# Reading a Nanobody Interface on a Basic Protein Surface

One aspartate stands out on the face of the target studied here, because it is the only acidic residue in a site otherwise rich in arginine and lysine. The target is the UPF0235 protein SAMN02982931_00507 from *Bauldia litoralis*, and the binder is a nanobody, a single antibody domain that reaches its target mainly through three loops, CDR1, CDR2 and CDR3. Everything below, structures and outcomes alike, is computed; nothing has been measured in an assay.

Target sequence: MARCFRVETGAVTVAVRLTPKASRNAMDGVAALSDGRPVAVARVTTPPADGAANKALSLLLAKTFKVPKSAVSIVSGHTSRLKQVRIEGDPDALSEIIAAWPVLS

Starting binder sequence: QVQLQESGGGLVQPGGSLRLSCAASGRTDNIDAMSWFRQAPGKEREFVATALVSDDWTFYADSVQGRFTVSRDNAKNTVYLQMNSLKPEDTAVYYCAITLDDYDTDEIAYWGQGTQVTVSS

Computed backbone of the complex, before any changes:
Amino acid sequence: MARCFRVETGAVTVAVRLTPKASRNAMDGVAALSDGRPVAVARVTTPPADGAANKALSLLLAKTFKVPKSAVSIVSGHTSRLKQVRIEGDPDALSEIIAAWPVLS
Amino acid sequence: QVQLQESGGGLVQPGGSLRLSCAASGRTDNIDAMSWFRQAPGKEREFVATALVSDDWTFYADSVQGRFTVSRDNAKNTVYLQMNSLKPEDTAVYYCAITLDDYDTDEIAYWGQGTQVTVSS
């Protein structure tokens, strides 16, 4: 499976599928979408409206990647469950965190 | 509603090249990704390549990586598949597909009619 992220200078950008109104906040792992693209699968408890799900996702990712919230930005898909999220930090360290995630069936 | 029309298929010798095109028409303002799939006789439809509309990110099946290139012309709402170093195993009907920017689903929203690619010695 191709990677769900790309490495940039001082950052990674991660493709994320977000499920709002879930039972808990979690990063579940990596899965392939119907169009073959790999994504990080995330769940948040907030409803999708008024950017609440986007805020919850940013906090979840900051915690997951051990970076400040200000290092996390949604760069596309603000109104979609399919998003691209930029995480500032050491790309090697960030990539190792993603590499430890389970591959979902 | 979006209509997809593939073109560029044909008969080619092994090692040859073809370029497929897929033009999207209708309501194209919410397309998230344009993809290529293929189906060989007696096999299930399989993923080939995907191009995101909003940036340069592309994805390939392992079987075509390094030989096929997907690209877009956003002004024409058209995706291309450049197929190089073709093998008999690439023989299939090739389908264009659309994923919409839709909060409720990430399933394929539209399929094209398909174009036949035949690679034979």
């Amino acid at each position: 499976m191709a990677r769900c992220f790309r490495v940039e200078t001082g950052a990674v950008t991660v493709a994320v599928r977000l499920t709002p109104k879930a039972s808990r906040n979690a990063m579940d792992g990596v899965a392939a979408l119907s169009d073959g693209r790999p994504v990080a699968v995330a769940r948040v408890t907030t409803p999708p409206a008024d950017g609440a799900a986007n805020k919850a996702l940013s906090l979840l990712l900051a915690k997951t990647f051990k970076v400040p919230k200000s290092a996390v930005s949604i760069v596309s898909g603000h109104t979609s469950r399919l998003k691209q999220v930029r995480i500032e930090g050491d790309p090697d360290a960030l990539s190792e965190i993603i590499a430890a995630w389970p591959v979902l069936s | 509603q979006v209509q997809l029309q593939e073109s560029g298929g044909g008969l080619v010798q092994p090692g040859g090249s073809l370029r497929l095109s897929c033009a999207a028409s209708g309501r194209t303002d919410n397309i998230d990704a344009m993809s290529w799939f293929r189906q060989a006789p007696g096999k299930e439809r399989e993923f080939v390549a995907t191009a995101l509309v909003s940036d340069d990110w592309t994805f390939y099946a392992d079987s075509v990586q390094g030989r096929f290139t997907v690209s877009r012309d956003n002004a024409k709402n058209t995706v291309y598949l450049q197929m190089n170093s073709l093998k008999p195993e690439d023989t299939a009907v090739y389908y264009c597909a659309i994923t919409l920017d839709d909060y409720d689903t990430d399933e394929i929203a539209y399929w094209g009619q398909g174009t036949q690619v035949t690679v034979s010695s």

Residues are numbered sequentially along each chain as shown. The distinctive aspartate is the target's Asp35, followed directly by Gly36, Arg37 and Pro38. Around this stretch lie the basic residues Arg6, Arg17, Arg81 and Lys83, with greasy patches at Leu33, Leu82, Pro20 and Pro48. Each design below alters the running best, which at first is the starting binder.

1. This design makes two changes, A33G in CDR1 and F59D in CDR2. With A33G/F59D in place, binding is predicted to fall, and by a large margin, so the starting binder remains the running best. In that binder, Ala33 makes only slight contact with the target's Asp35 and Arg37, while Phe59 rests against Arg37 and Pro38. The model of the variant is too uncertain to show what Gly33 or Asp59 does. A plausible reason for the fall is that a small charged side chain cannot replace the broad nonpolar surface of Phe59, but the two changes came together and their effects cannot be separated.

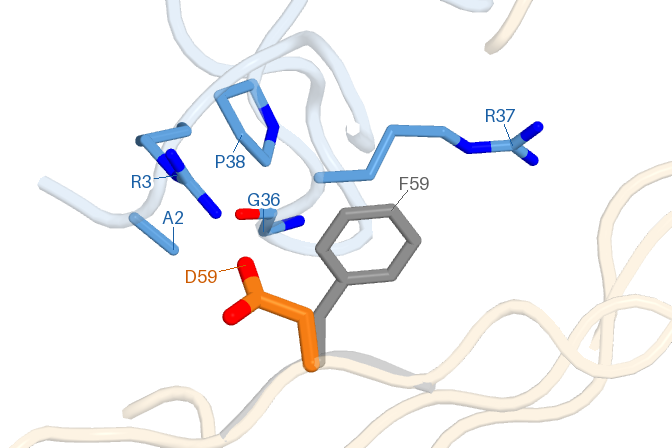
The F59D change, with the old side chain in gray, the new one in orange and the target's residues, including Arg37 and Pro38, in blue; the variant is laid onto the earlier design's pose. The close-ups each come from a single predicted structure, whose polar contacts are dashed; the discussion ignores those that don't recur across predictions.

2. This design makes two changes, S54D in CDR2 and Y103I in CDR3. If S54D/Y103I is made, binding to the target is predicted to be comparable, and the running best stands. Tyr103 lies against the target's Pro20, Pro48, Thr79, Ser80 and Arg81, and its backbone hydrogen-bonds to Arg81. Ile103 keeps only light contact with Thr79 and Arg81, and the binder's Asp106 no longer touches Leu33. Residue 54 has no lasting contact with the target as either serine or aspartate. So much lost contact at so little predicted cost is not explained by the model, and an offsetting effect of S54D can be neither shown nor excluded.

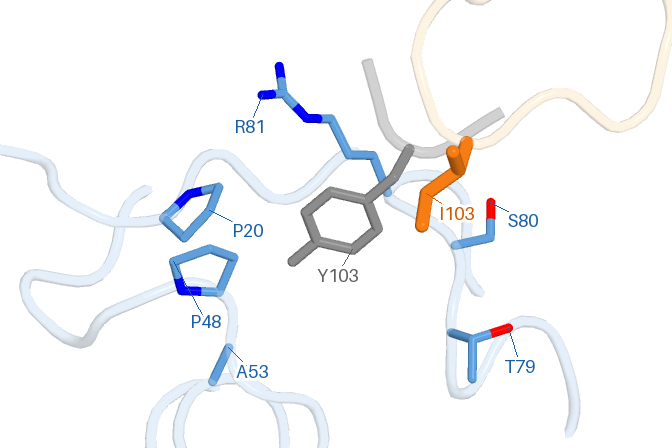
The Y103I change beside the target's Pro20, Pro48, Thr79, Ser80 and Arg81.

3. This design makes one change, E107D in CDR3. E107D appears inconsequential for binding in the prediction, and the running best is kept. Glu107 hydrogen-bonds to the target's Ser34, next to Asp35, and Asp107 forms the same bond. The two side chains carry the same negative charge and differ by a single carbon in length, which probably accounts for the level result.

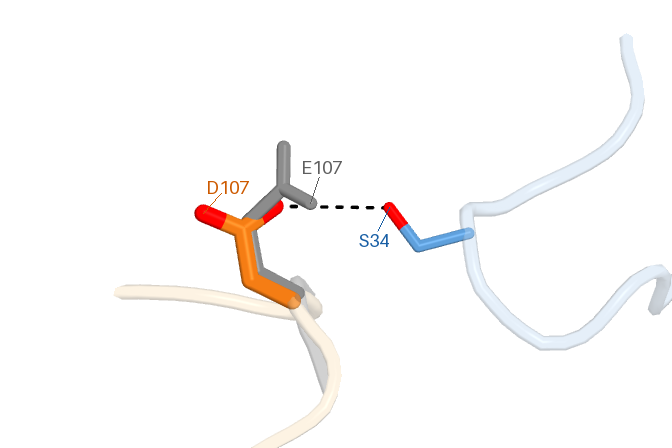
The E107D change beside the target's Ser34.

4. This design makes two changes, A33P in CDR1 and D101N in CDR3. The binder bearing A33P/D101N is predicted to engage the target much less tightly than the running best does, so neither change is carried forward. In the running best, Ala33 lightly meets the target's Asp35 and Arg37, and Asp101 hydrogen-bonds to Ser80. The new complex is not modelled with enough confidence to say what replaces these contacts. Proline restricts the backbone more than alanine does, which may disturb CDR1, yet the pair cannot tell us which change matters more.

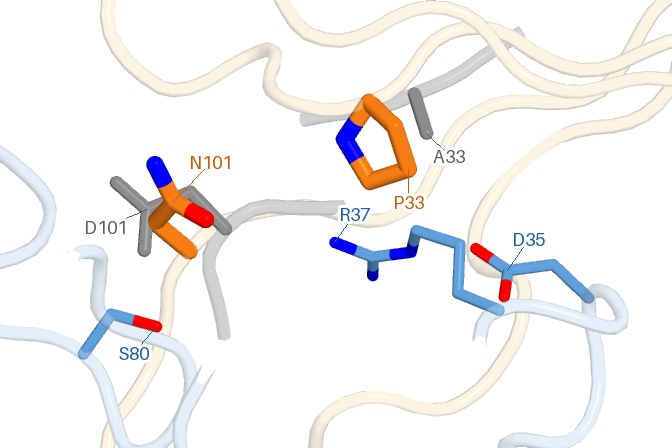
The A33P and D101N changes near the target's Asp35, Arg37 and Ser80.

5. This design makes one change, S54T in CDR2. The interaction made by the S54T variant is predicted to keep the strength of the running best, which stays as it was. Neither Ser54 nor Thr54 holds a lasting contact with the target. Threonine adds one methyl group and keeps the hydroxyl, so the change is mild as well as remote from the main contacts, and a level outcome is unsurprising.

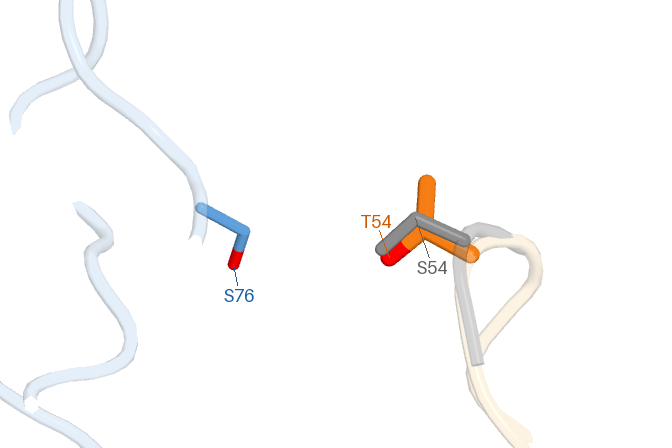
The S54T change near the target's Ser76.

6. This design makes one change, D55N in CDR2. With D55N in place, binding is predicted to rise, and this variant becomes the running best. The gain is clear though not large. Asp55 forms a salt bridge with the target's Arg6 and a hydrogen bond to Gln84. Asn55, which is nearly the same size but uncharged, has only a light contact with Gln84, and the neighboring Trp57 loses its contact with Ala15. On this count the interface has become poorer, so the contacts do not explain the improvement. The lesson is that a salt bridge seen in a model need not be worth keeping.

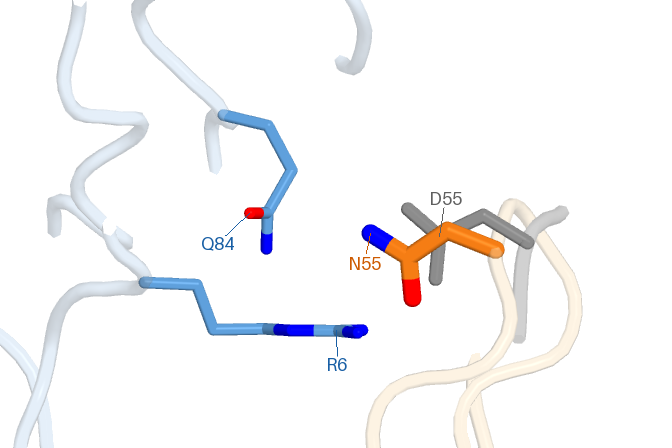
The D55N change beside the target's Arg6 and Gln84.

7. This design makes one change, W57F in CDR2, to the binder that now carries Asn55. If W57F is made, binding to the target is predicted to be much poorer, and the running best is retained. Trp57 covers the target's Phe5, Arg6 and Thr13, a mixed surface of aromatic, basic and polar residues. No reliable placement of Phe57 emerges from the model. Phenylalanine is aromatic too, but smaller, so it probably covers less of this surface.

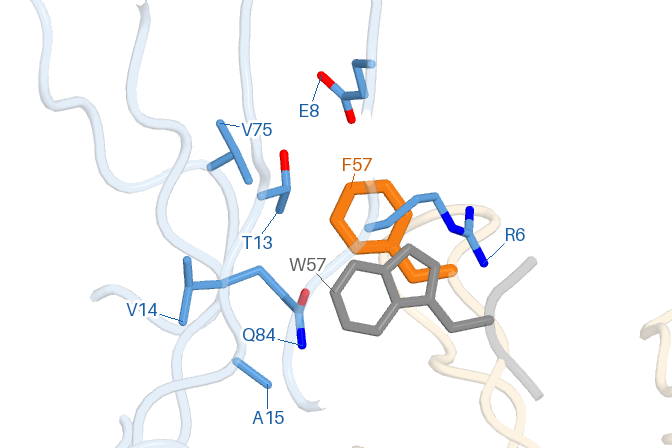
The W57F change near the target's Arg6, Thr13 and Gln84.

8. This design makes one change, T50I in CDR2. T50I appears strongly beneficial to binding in the prediction, and the variant, carrying both Ile50 and Asn55, becomes the running best. Thr50 uses its side chain to hydrogen-bond to the backbone of the target's Asp35. Ile50 gives up that bond and instead lies against Asp35 and Arg37. The likely reason is that a larger, wholly nonpolar side chain buries more surface here than threonine does. Because this is a single change, the predicted gain belongs to it alone.

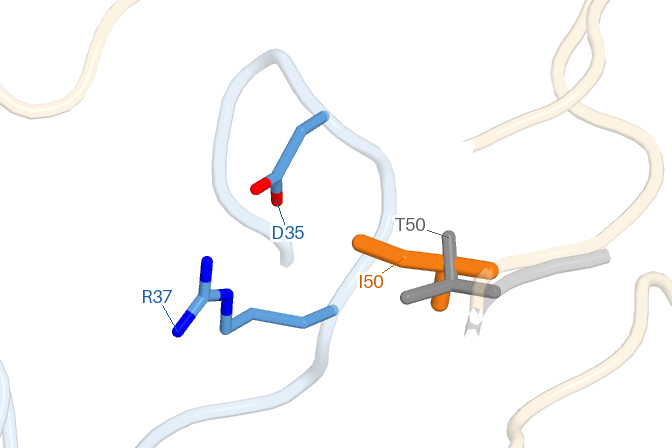
The T50I change beside the target's Asp35 and Arg37.

9. This design makes two changes, I50G in CDR2 and Y103F in CDR3. The binder bearing I50G/Y103F is predicted to engage the target far less tightly than the running best does, and both changes are dropped. Gly50 has no side chain with which to cover Asp35 and Arg37, and its contact is gone. Phe103 still touches the target's Pro48 and Ser80 and keeps the backbone hydrogen bond to Arg81, but loses its hold on Pro20 and Thr79. Elsewhere, Ser35 of the binder gains a hydrogen bond to the backbone of Asp35, Asp56 a salt bridge with Arg6, and Trp57 a contact with Cys4, while the backbone of Thr58 loses its hydrogen bond to Arg6. The missing nonpolar cover at position 50 is a likely contributor, though the pair does not isolate it.

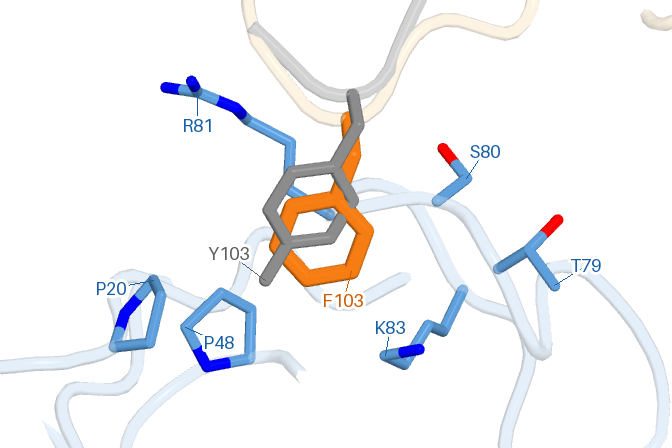
The Y103F change beside the target's Pro20, Pro48, Thr79, Ser80 and Arg81.

10. This design makes one change, D32L in CDR1. The interaction made by the D32L variant is predicted to lose much of its strength against the running best, which therefore stands. Asp32 forms a salt bridge with the target's Arg37. The position of Leu32 cannot be read with confidence, but leucine has no charge with which to answer an arginine, and that loss probably underlies the result.

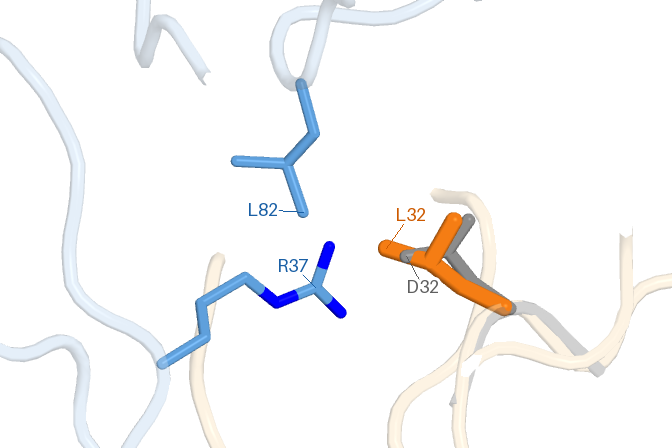
The D32L change near the target's Arg37 and Leu82, with the variant laid onto the earlier design's pose.

11. This design makes one change, W57F in CDR2, now tried in the binder that carries Ile50. With W57F in place, binding is again predicted to fall steeply, and Trp57 is kept. This time the new residue can be seen: Phe57 still covers the target's Arg6, Thr13 and Gln84, but no longer reaches Phe5. Phe59 gains a contact with Cys4, while Asn55 loses its hydrogen bond to Gln84 and the backbone of Thr58 its bond to Arg6. The smaller ring remains the simplest explanation, and it fits both backgrounds in which the change has been tried.

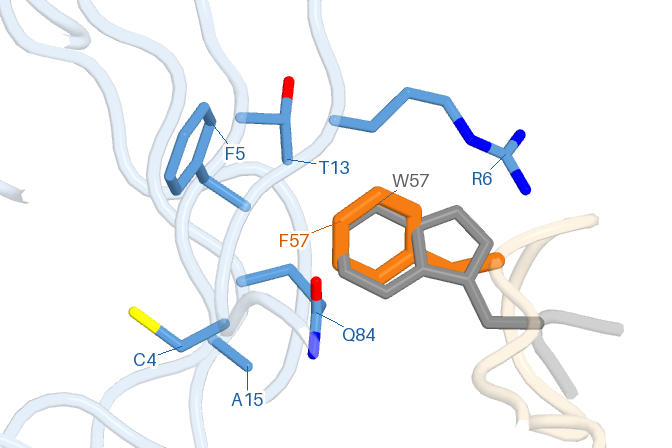
The W57F change beside the target's Phe5, Arg6, Thr13 and Gln84.

12. This design makes two changes, Y103V and D106G, both in CDR3. If Y103V/D106G is made, binding to the target is predicted to be poorer, plainly though not drastically, and the running best is unchanged. Val103 gives up the wide contact of Tyr103 and only grazes Leu82. Gly106 loses the salt bridge of Asp106 with the target's Arg17 and its contacts with Leu33 and Leu82, gaining a hydrogen bond between its own backbone and that of Asp35. Asp104 picks up a salt bridge with Arg81, while Asp101 loses its bond to Ser80. Two smaller side chains probably leave more of the target uncovered, but the share of each is unknown.

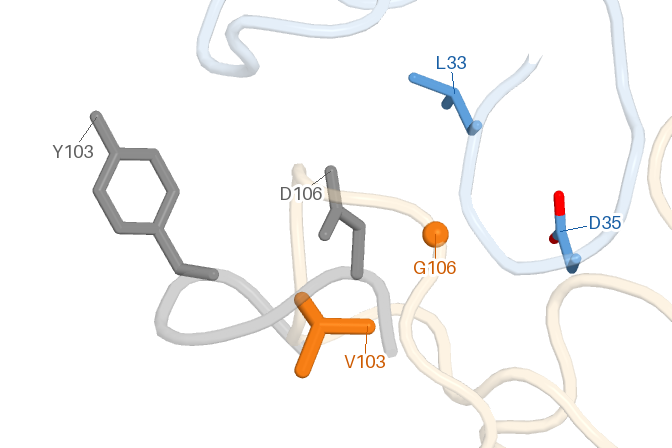
The Y103V and D106G changes near the target's Leu33 and Asp35, with the old binder laid onto the new pose.

13. This design makes one change, L52T in CDR2. L52T appears strongly detrimental to binding in the prediction, and Leu52 stays. Both Leu52 and Thr52 lie against the target's Arg37, so the contact survives in name. Trp57 even gains a contact with Val14, although Asn55 loses its hydrogen bond to Gln84. Threonine is smaller and more polar than leucine, and probably makes a weaker nonpolar contact with the long arginine side chain.

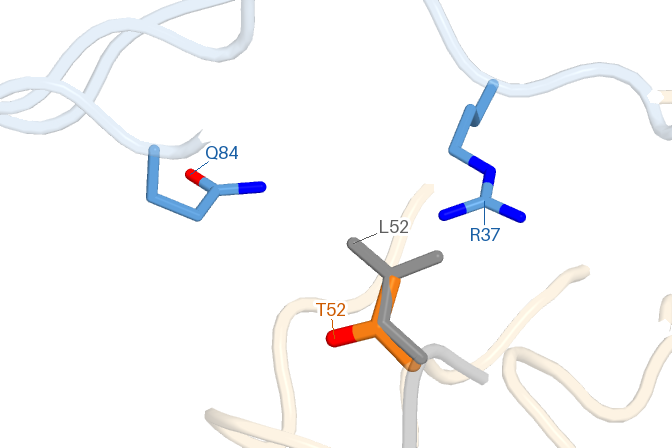
The L52T change near the target's Arg37 and Gln84.

14. This design makes one change, D106Y in CDR3. The binder bearing D106Y is predicted to engage the target far less tightly than the running best does, so Asp106 is retained. Asp106 pairs with the target's Arg17 and touches Leu33 and Leu82. Tyr106 keeps Leu82 and gains a hydrogen bond to Ser80, but gives up both Arg17 and Leu33. Asp104 gains a salt bridge with Arg81, yet hydrogen bonds made by Asn55, Asp101 and the backbone of Thr58 disappear. The likeliest reason is charge: tyrosine is large but neutral, and cannot replace the salt bridge to Arg17.

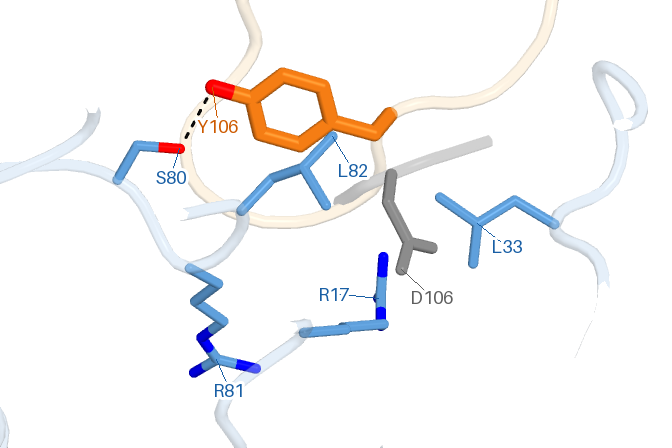
The D106Y change beside the target's Arg17, Leu33, Ser80 and Leu82.

15. This design makes one change, T99R in CDR3. The interaction made by the T99R variant is predicted to lose much of its strength against the running best, and Thr99 is kept. Thr99 touches the target's Asp35 and hydrogen-bonds to it. Arg99 forms a salt bridge with Asp35 and a hydrogen bond to Ser34, which looks attractive in isolation. It also brings a positive charge close to the target's Arg37, while Phe59 loses its contact with Arg37 and Asp106 its contact with Leu33. Repulsion between the two arginines is a reasonable inference for why the new salt bridge does not pay.

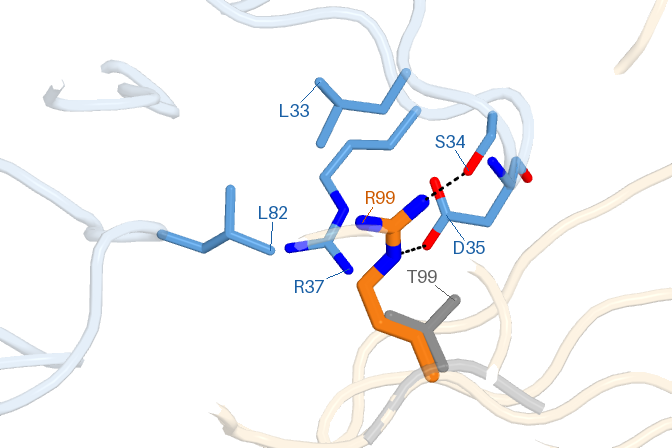
The T99R change beside the target's Ser34, Asp35 and Arg37.

16. This design makes two changes, N55V in CDR2 and Y103F in CDR3. With N55V/Y103F in place, binding is predicted to fall sharply, and neither change is adopted. Val55 still touches the target's Gln84 but cannot form the hydrogen bond that Asn55 makes. Phe103 keeps Pro20, Pro48, Ser80 and Arg81, along with the backbone bond to Arg81, and loses Thr79. The backbone hydrogen bond to Arg6 passes from Thr58 to Asp56, and Trp57 gains Val14. Both changes remove a polar group, which may matter, but the contacts do not divide the loss between them.

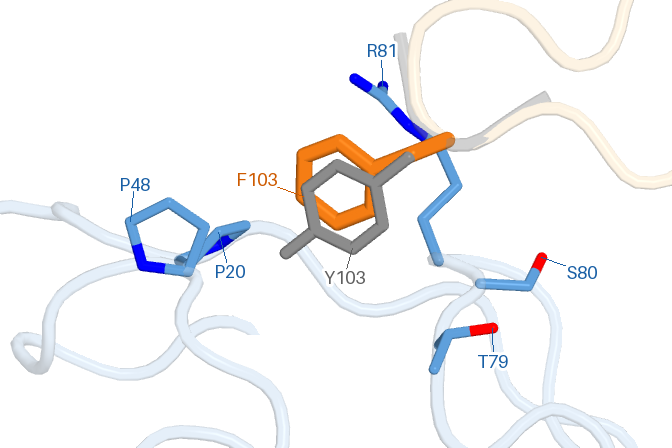
The Y103F change beside the target's Pro20, Pro48, Thr79, Ser80 and Arg81.

17. This design makes two changes, D101E and D102N, side by side in CDR3. If D101E/D102N is made, binding to the target is predicted to be better, by a clear but not large step, and the variant becomes the running best. Glu101 trades the hydrogen bond of Asp101 to the target's Ser80 for light contact with Thr79 and Ser80. Residue 102, without lasting contact as aspartate, now hydrogen-bonds through its backbone to Ser80 and to the backbone of Arg81. Tyr103 gains hydrogen bonds to the target's Asn54 and Lys83, and the backbone of Asp104 gains one to Arg81. These added bonds probably support the gain, which belongs to the pair and not to either change alone.

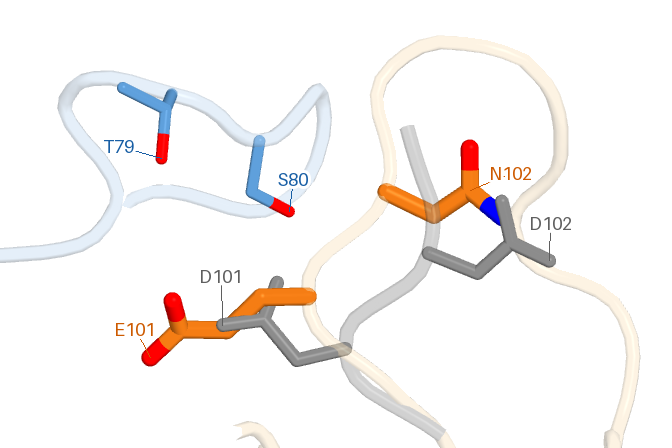
The D101E and D102N changes beside the target's Thr79 and Ser80.

18. This design makes one change, E107T in CDR3. E107T appears detrimental to binding in the prediction, to a plain degree, and Glu107 remains. Both residues make only light contact with the target's Ser34. Asp106 gains a contact with Arg17, but Asn102 loses its backbone hydrogen bonds to Ser80 and Arg81, and Tyr103 its bond to the target's Asn54. Threonine lacks the negative charge that glutamate and aspartate share, a loss that may count against it on so basic a surface.

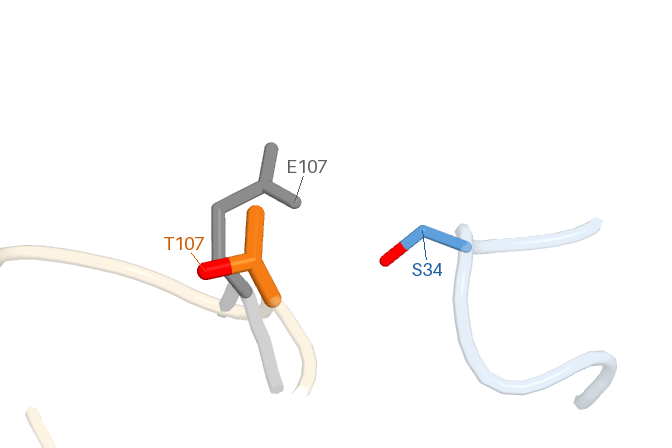
The E107T change beside the target's Ser34.

19. This design makes one change, F59M in CDR2. The binder bearing F59M is predicted to engage the target far less tightly than the running best does, and Phe59 stays. Phe59 and Met59 both rest against the target's Pro38, so the direct contact hardly distinguishes them. Asn55 loses its hydrogen bond to Gln84, and the backbone of Thr58 its bond to Arg6. Methionine is nonpolar but flexible and not aromatic, which suggests that the rigid ring of phenylalanine matters here.

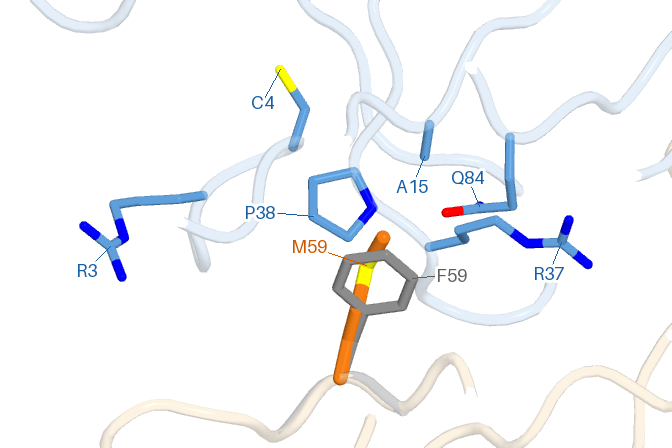
The F59M change near the target's Arg37, Pro38 and Gln84, with the old binder laid onto the new pose.

The best design overall is the one that introduced D101E/D102N. Together with the earlier T50I and D55N, it differs from the starting binder at four positions, and it is predicted to bind far better than that binder.

Final binder sequence: QVQLQESGGGLVQPGGSLRLSCAASGRTDNIDAMSWFRQAPGKEREFVAIALVSNDWTFYADSVQGRFTVSRDNAKNTVYLQMNSLKPEDTAVYYCAITLENYDTDEIAYWGQGTQVTVSS

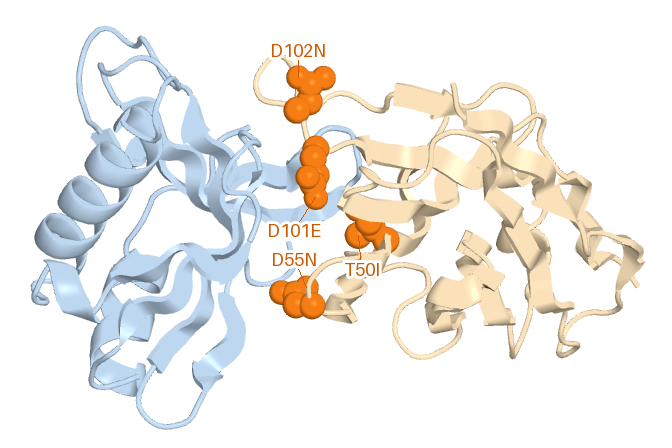
The whole final complex, with the target in pale blue, the binder in pale orange and the side chains that differ from the start shown as orange spheres.

What, then, does this target want from a binder? Around Arg37, the predictions favor an acid at position 32 to pair with its charge, and nonpolar side chains at 50 and 52 to lie along it: isoleucine over threonine at 50, and leucine over threonine at 52. Position 59 favors phenylalanine, since methionine alone is predicted to be much worse and aspartate fares no better in a pair. Position 57 favors tryptophan over phenylalanine in both backgrounds tried.

In CDR3, the predictions favor an acid at 106 facing Arg17, and an acid at 107, where glutamate and aspartate are level but threonine is poorer. At 99, a small polar threonine suits Asp35 better than an arginine, whose charge also lies close to Arg37. Glutamate at 101 with asparagine at 102 is favored as a pair. At 55, asparagine is favored over aspartate, for reasons the contacts leave open.

Some positions stay uncertain. Tyr103 makes the widest contact in the final model, yet isoleucine there, alongside S54D, costs nothing in the prediction, while phenylalanine and valine appear only in pairs that lose. Position 54 tolerates threonine, and Ala33 has been altered only in company. The predictions advise against added positive charge near Arg37, against shrinking the nonpolar and aromatic side chains of CDR2, and against trading away the acids that face Arg17 and Arg37. They also caution against judging a change by its contacts alone, since D55N improves the prediction while losing a salt bridge, and T99R worsens it while gaining one.